Designing a minibinder against a HicB family antitoxin

F31 is the residue I would look at first on this target: an aromatic side chain in a strand, next to F29 and T30 and close to a helix rich in acid. That helix carries D37, D40 and D44, with E33 just before it in a loop and the greasy L48 further along. K90 and M91 add a positive charge and another hydrophobic side chain. The protein is a type II toxin-antitoxin system HicB family antitoxin from a Tissierellia bacterium, and the binder is a 75-residue minibinder. Every structure and every effect on binding described here was computed by a model; nothing was measured.

Target sequence: MKNRYIYPAIIKIVDEIYDVSFPDLNNCFTFGENLEDALDSANDVLSLCLYDMEKDDKNIPDASMLQDLNLDEDESVAWINVWMVPVRDKMENRSIKKTVTIPKWINDIGVENNLNFSQILQAAIKEKFDINTRN

Starting binder sequence: MRLVNVTVTHDGKEYDLEIDLDDPDNKSFNLDPDADLVALSATVEIEGKRYRLFGHRYRTADGEYDDFVRLRELN

The predicted pose of the binder on its target:
Amino acid sequence: MKNRYIYPAIIKIVDEIYDVSFPDLNNCFTFGENLEDALDSANDVLSLCLYDMEKDDKNIPDASMLQDLNLDEDESVAWINVWMVPVRDKMENRSIKKTVTIPKWINDIGVENNLNFSQILQAAIKEKFDINTRN
Amino acid sequence: MRLVNVTVTHDGKEYDLEIDLDDPDNKSFNLDPDADLVALSATVEIEGKRYRLFGHRYRTADGEYDDFVRLRELN
């Protein structure tokens, strides 16, 4: 697993929006409202796509070389560099949304007593595994 | 009206923001019409300051959605 990746991003301006795509990666695209925002968004989405591929043990394609890119006249290329260590740290410590189904009578007890279901769930998991630390 | 909720962490606090994708100030980009994958931008207010929010909604492995959000302070 590599800590640093560099991929070409194709930038095209459509109706004053900077469209960004990564030809080497599936479903890796974003946009910006100016060049600075587009490059920042490109870094963000590349980080997310690579993290997702790492989590799924997918084969991460090699980056195309400039000579292998078929750019249209209105397209530009930017080389986006990603340092994955802080990305993994941020993603592993983030809060996530979890959808659960519980019996109505249990839900009604929680609602009527103004319980914080998220805190109850976290506490139950920590107790089950003898975890007394935060984070 | 197309409303999305985005959770943002700012200065160690979480905020749940409702963004109307049909508001002309807001932009969104859905490159996969068969999935609810959205890149969006919107102006939001957090504790009296205005920010341009850039969000990427992606599908997690368990079929849920999560948001990766960046803020740029306005003014």

The starting design had no settled predicted pose on the target, so its contacts could not be read with any trust. It served as the first template.

The first variant carried one edit, R72Y, in strand 6 of the binder. With R72Y in place, binding to the target was predicted to be weaker than for the template. The edit exchanged a positive charge for a neutral aromatic ring. Neither version gave a reliable pose, so the contacts cannot explain the result. R72 stayed.

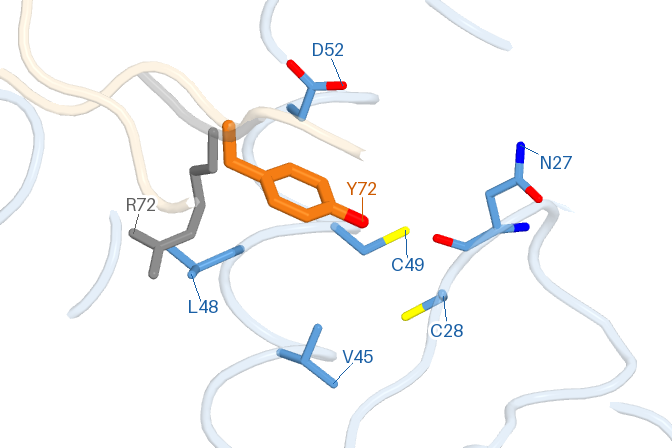
Close-up of R72Y, with the old side chain in gray, the new one in orange and target residues, including V45, L48 and C49, in blue. Dashes in these pictures mark polar contacts in a single prediction; the description keeps to bonds found in a majority of the models.

Next came three edits together: A39S in strand 3, F54Y in strand 4 and D67Y in strand 6. The way I see it, the trio was a large predicted gain for binding. A pose now emerged. S39 rested against the target's F31, Y54 hydrogen-bonded to D37 and D40, and the backbone of Y67 hydrogen-bonded to K90. Y54's hydroxyl probably suits the acidic helix, as phenylalanine has no such group, but the three edits cannot be separated. All three entered the template.

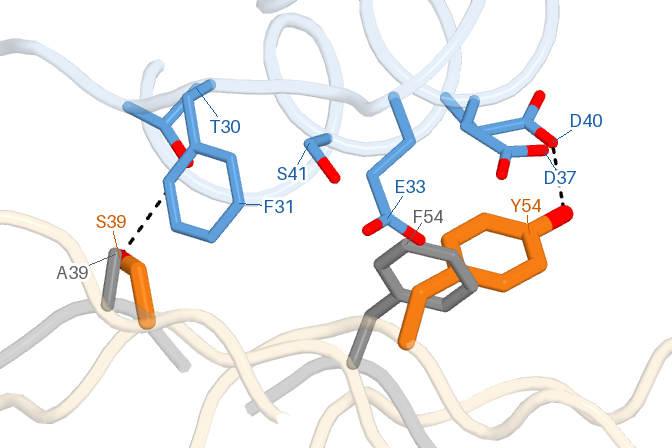
Close-up of F54Y and A39S, with target residues including F31, D37 and D40.

L37Q was then tried alone, in strand 3. Scoring L37Q suggested much poorer binding to the target. In the template, L37 made only light contact with V45 and L48 on the target helix; with glutamine there, the model no longer settled on a pose. A polar amide is probably a poor match for those two hydrophobic side chains. The template kept L37.

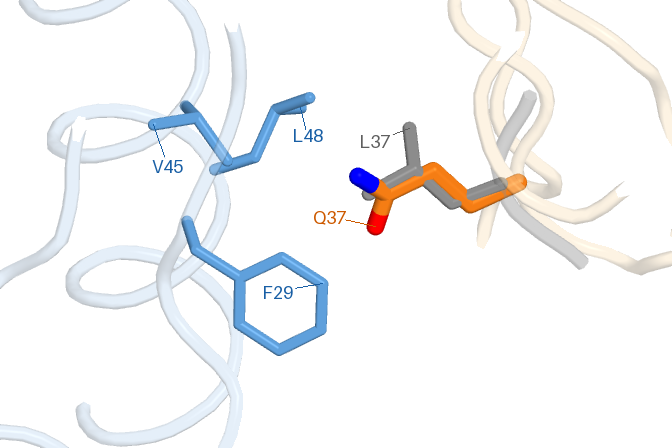
Close-up of L37Q, with target residues F29, V45 and L48.

The following variant combined K27E and F29A, both in a binder loop, with Y54F in strand 4. With these edits in place, binding was predicted to be weaker than for the template. E27 still met F31, and A29 still reached the target's F29, T30 and F31. F54, however, lost the hydrogen bonds to D37 and D40 and turned to F31 and S41 as the pose shifted. The missing hydroxyl may have contributed, though the edits came as a set. None was kept.

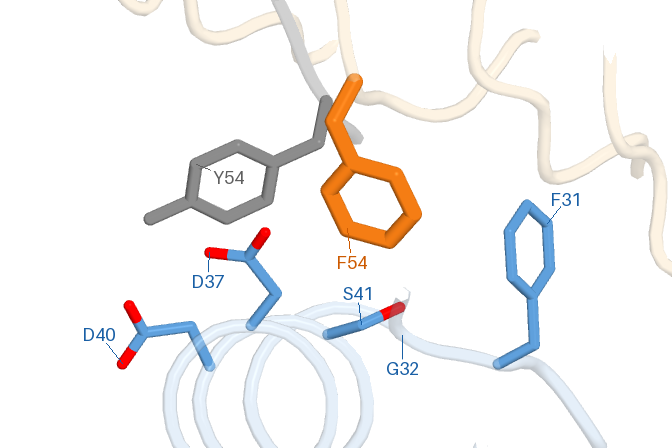
Close-up of Y54F, with target residues including F31, D37, D40 and S41.

Two edits followed, Y58F in strand 5 and V69I in strand 6. The way I see it, the pair was a predicted gain for binding. Y58 had lain against L48 and M91; F58 kept both and added K90. Residue 69 had no steady contact with the target before or after. A ring without a hydroxyl may sit more comfortably against L48 and M91, but V69I could also have helped. Both edits were carried forward.

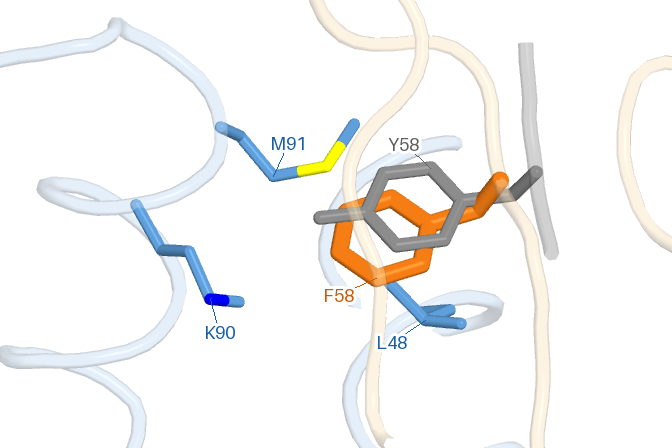
Close-up of Y58F, with target residues L48, K90 and M91.

A61K, in a loop, was paired with R72E in strand 6. Scoring the pair suggested much poorer binding to the target. K61 kept the backbone-to-backbone hydrogen bond with M91. R72 had formed a salt bridge with D37, and E72 had no steady contact. R70 took up a bridge to D37, but Y54 lost its hydrogen bonds to D37 and D40. A negative charge at 72 would be expected to repel D37, which may be part of the reason. The template was unchanged.

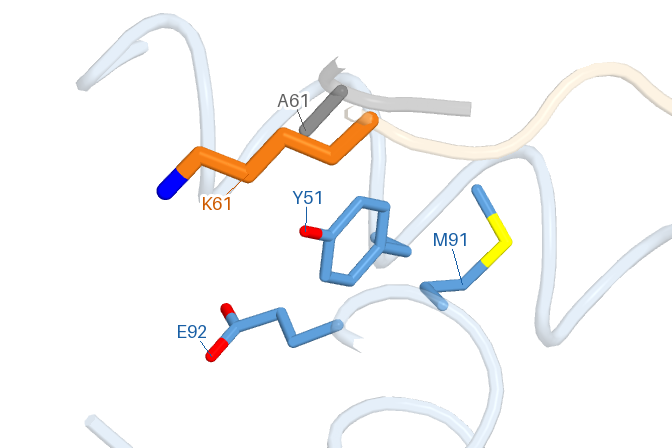
Close-up of A61K, with target residues Y51, M91 and E92.

The next variant held S41A in strand 3 and A61E in the loop. With both in place, binding was predicted to be far weaker than for the template. S41 had rested against E33, and A61 had shared its backbone hydrogen bond with M91. The variant had no dependable pose, so the fate of either contact is unknown, and the pair does not show which edit mattered. Both were dropped.

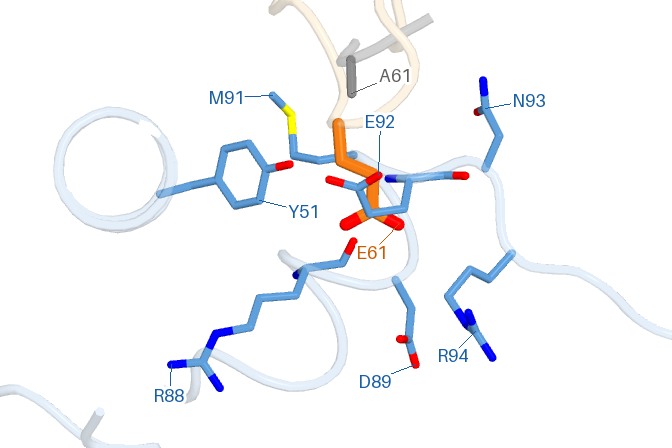
Close-up of A61E, with target residues including D89, M91 and E92.

D16E, in strand 2, was tested alone. The way I see it, D16E was a predicted gain for binding. It kept the negative charge and lengthened the side chain by one carbon. Neither D16 nor E16 had a steady contact with the target, so the interface does not explain the improvement. E16 joined the template.

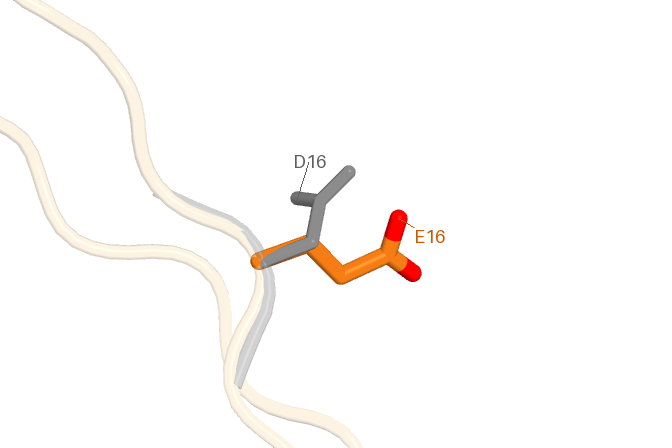
Close-up of D16E, where no target residue is close enough to be drawn.

Then came H10F in strand 1, F29L in the loop and R59A in strand 5. Scoring the three suggested much poorer binding to the target. Of these positions, F29 had the substantial contacts, lying against the target's F29, T30 and F31; R59 only grazed M91, and H10 had no steady contact. The pose became unreliable, and the combination does not say which edit was to blame. The template stood.

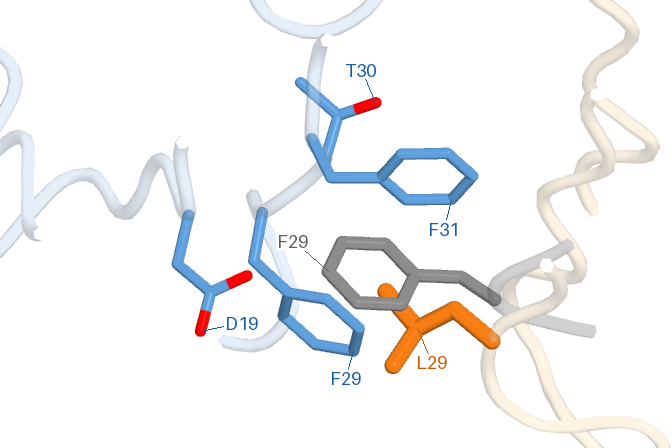
Close-up of F29L, with target residues D19, F29, T30 and F31.

F29M was joined by R52K in strand 4. With these two in place, binding was predicted to be far weaker than for the template. M29 moved to the target's N27, C28 and F29, leaving T30 and F31. R52 had a salt bridge with E33, whereas K52 had no steady contact, despite the same charge. Losing the aromatic ring and losing the bridge are both plausible causes. Neither edit was kept.

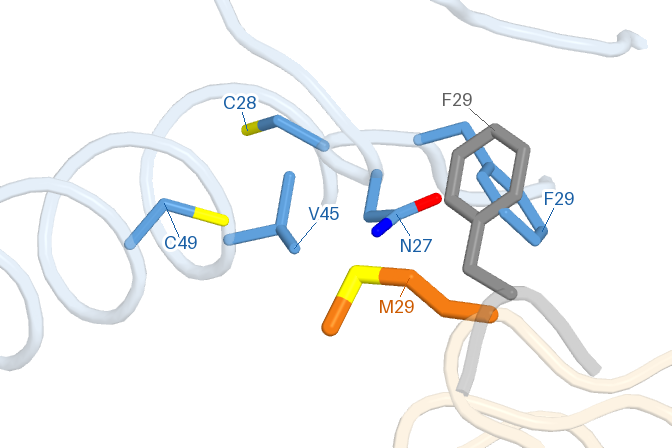
Close-up of F29M, with target residues including N27, C28 and F29.

F29L was next combined with Y65W and L71P, both in strand 6. The way I see it, the trio was a large predicted loss for binding. L29 still touched the target's F29, T30 and F31, and positions 65 and 71 had no steady contact before or after. Y54 gave up D37 and D40 and instead hydrogen-bonded to the backbone of F31. Proline lacks a backbone NH and often disturbs strands, so L71P may have acted through the fold. The template remained as it was.

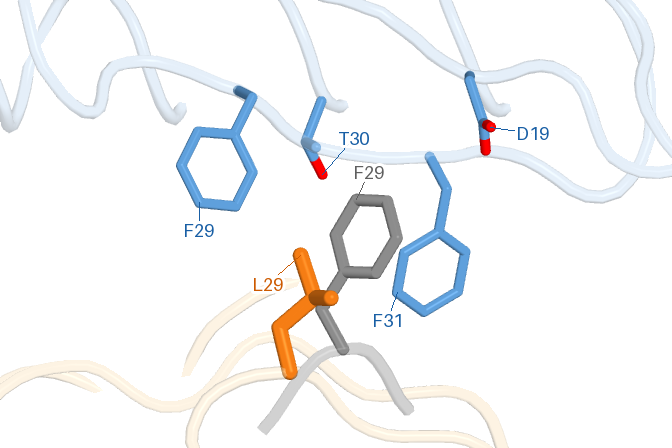
Close-up of F29L, in the variant with Y65W and L71P, with target residues D19, F29, T30 and F31.

R59A and L71P were then paired. Scoring the pair suggested much poorer binding to the target. A59 lost even the light touch on M91, and position 71 still had no steady contact. The pose shifted, S39 left F31, and H56 lost its hydrogen bonds to T30 and D44. Proline in a strand is again a possible cause, but R59A came with it. Both edits were set aside.

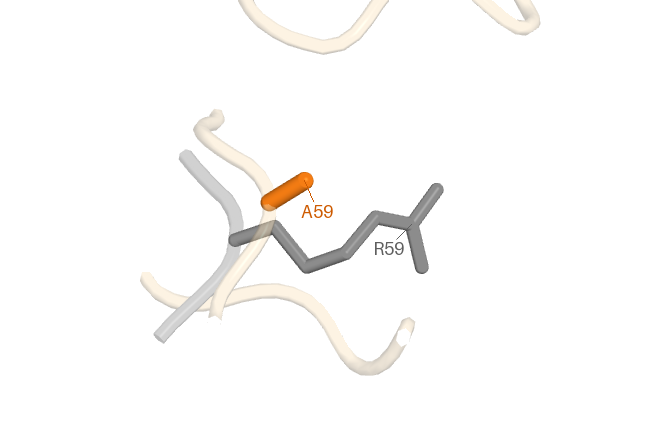
Close-up of R59A, in the variant with L71P, where no target residue is close enough to be drawn.

Three edits came next: F58R and R59L in strand 5, and Y67H in strand 6. With them in place, binding was predicted to be far weaker than for the template. F58 had covered L48, K90 and M91; R58 formed salt bridges with E33 and D37 in a quite different pose. L59 lightly touched K90, and H67 had no steady contact. New salt bridges may not have repaid the lost hydrophobic contact. The template kept all three original residues.

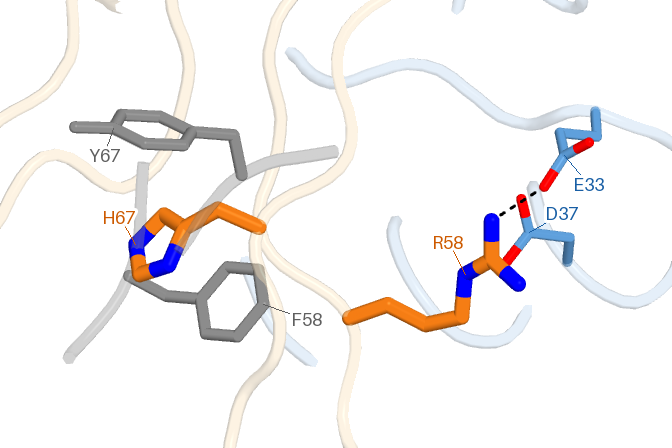
Close-up of F58R and Y67H, with target residues E33 and D37.

Another set held F29L, R59A and Y65W. The way I see it, it was a large predicted loss for binding. L29 slipped to faint contact with N27, V45 and C49, while W65 gained L48. Y54 moved onto F31 and lost its contacts with D40, and S41 left E33. The tryptophan's new contact evidently did not compensate in the model, though no single edit can be blamed here. None was carried forward.

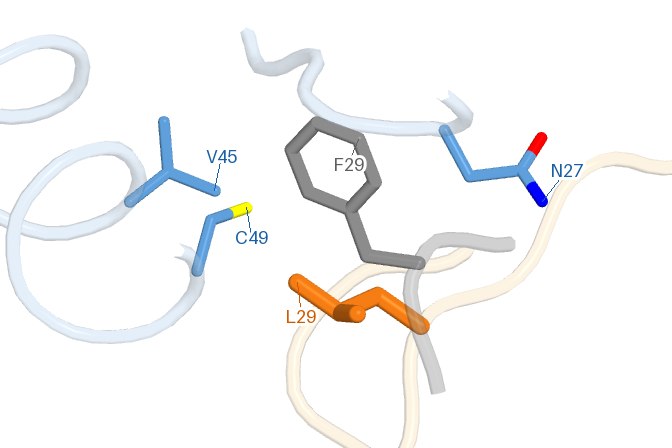
Close-up of F29L, in the variant with R59A and Y65W, with target residues N27, V45 and C49.

F29L was then made alone. Scoring F29L suggested much poorer binding to the target, and this time the effect belonged to one edit. The template's F29 lay against the target's F29, T30 and F31; with leucine, no trustworthy pose remained. Leucine is hydrophobic too, so the likely loss is the aromatic ring, which suits a patch containing two phenylalanines. F29 stayed.

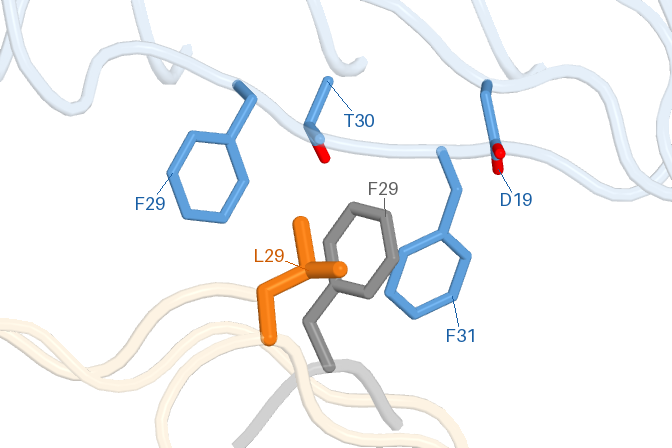
Close-up of F29L as a single edit, with target residues D19, F29, T30 and F31.

H10F was also made alone, in strand 1. With H10F in place, binding was predicted to be far weaker than for the template. H10 had no steady contact with the target, and the variant's pose could not be trusted. The contacts offer no explanation. The template kept its histidine.

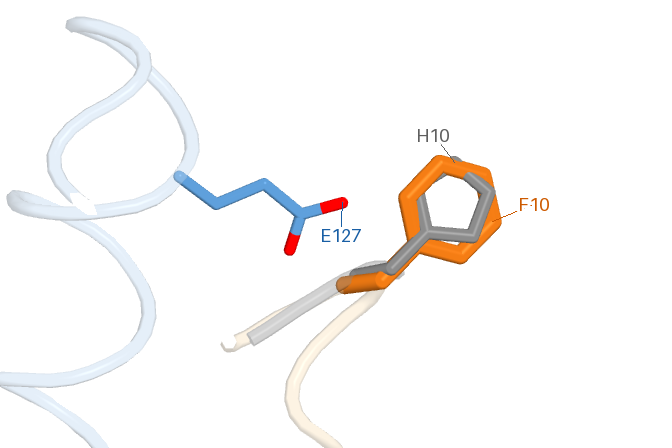
Close-up of H10F, with target residue E127.

Y54R, T60G and D66E were tried together, in strands 4, 5 and 6. The way I see it, the set was a large predicted loss for binding. R54 formed a salt bridge with D37 but lost D40. G60 gave up the contact with M91, and E66 exchanged its salt bridge with K90 for ones with K55 and R94. F58 also left L48. Charge alone may not replace tyrosine at 54, but the other edits cloud the matter. The template was kept.

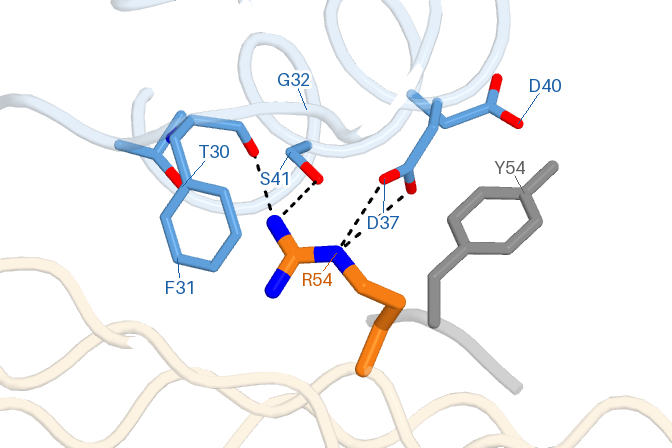
Close-up of Y54R, with target residues including F31, D37, D40 and S41.

H56Y in strand 5 was paired with F68L in strand 6. Scoring the pair suggested much poorer binding to the target. H56 had hydrogen-bonded to T30 and D44, and F68 had covered D44, L48 and K90. No firm pose survived, so the new contacts are unknown. Two well-connected residues changed at once, and their shares cannot be divided. Both originals stayed.

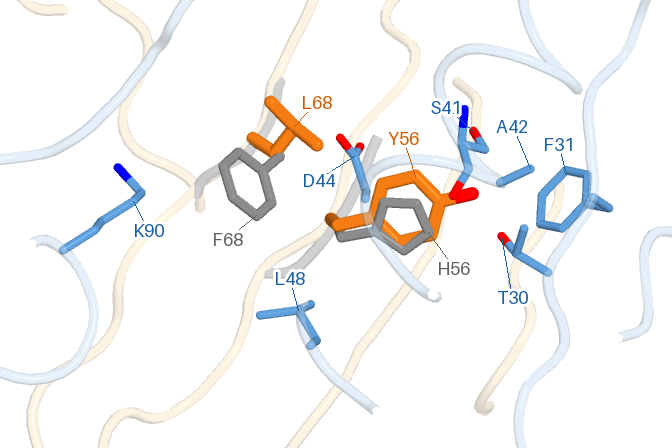
Close-up of H56Y and F68L, with target residues including T30, D44, L48 and K90.

R59A was then tested by itself, in strand 5. With R59A in place, binding was predicted to be far weaker than for the template. R59 had only brushed M91, and A59 had no steady contact. Yet the pose shifted: S41 left E33, Y54 no longer rested on D40, and H56 lost its hydrogen bond to T30. So small a direct contact does not account for so large an effect. R59 was retained.

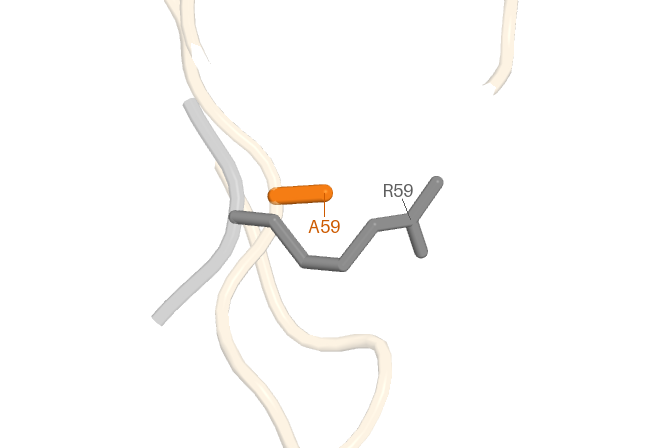
Close-up of R59A as a single edit, where no target residue is close enough to be drawn.

The best design overall was therefore the template that D16E completed. It carries A39S, F54Y, D67Y, Y58F, V69I and D16E, and its predicted binding is far better than the starting design's, with a confident modelled interface.

Final binder sequence: MRLVNVTVTHDGKEYELEIDLDDPDNKSFNLDPDADLVSLSATVEIEGKRYRLYGHRFRTADGEYDYFIRLRELN

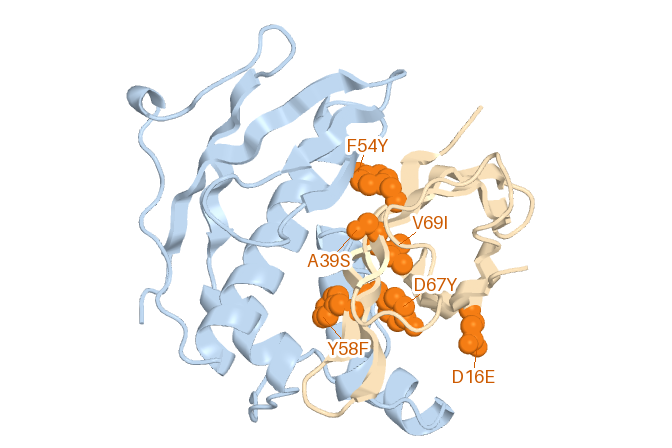
The whole final complex, with the target in pale blue, the binder in pale orange and the side chains that differ from the start as orange spheres.

The predictions favor a binder that meets this target's hydrophobic and acidic parts with different side chains. For the strand around F31, they favor an aromatic at binder position 29: leucine alone was much worse, and alanine and methionine did no better in combinations. S39 adds contacts to T30 and F31. For L48, K90 and M91, phenylalanine at 58 looks best, alongside F68, and L37 should stay hydrophobic.

Along the acidic helix, Y54 bonds to D37 and D40, and neither phenylalanine nor arginine matched it, though both were tried with other edits. H56 serves T30 and D44. Arginines at 52, 70 and 72 answer E33, D37, D40 and D44, and the losing variants with K52 and E72 argue, less firmly, for keeping them. D66 pairs with K90, the place where a negative charge is useful.

What to avoid is acid facing the acidic helix, polar groups against L48, and the loss of the aromatic at 29. Proline at 71 is also suspect, although it was never tested alone. H10 and R59 are best left alone even though they hardly meet the target, since changing either one by itself was predicted to be very costly, for reasons the contacts do not reveal.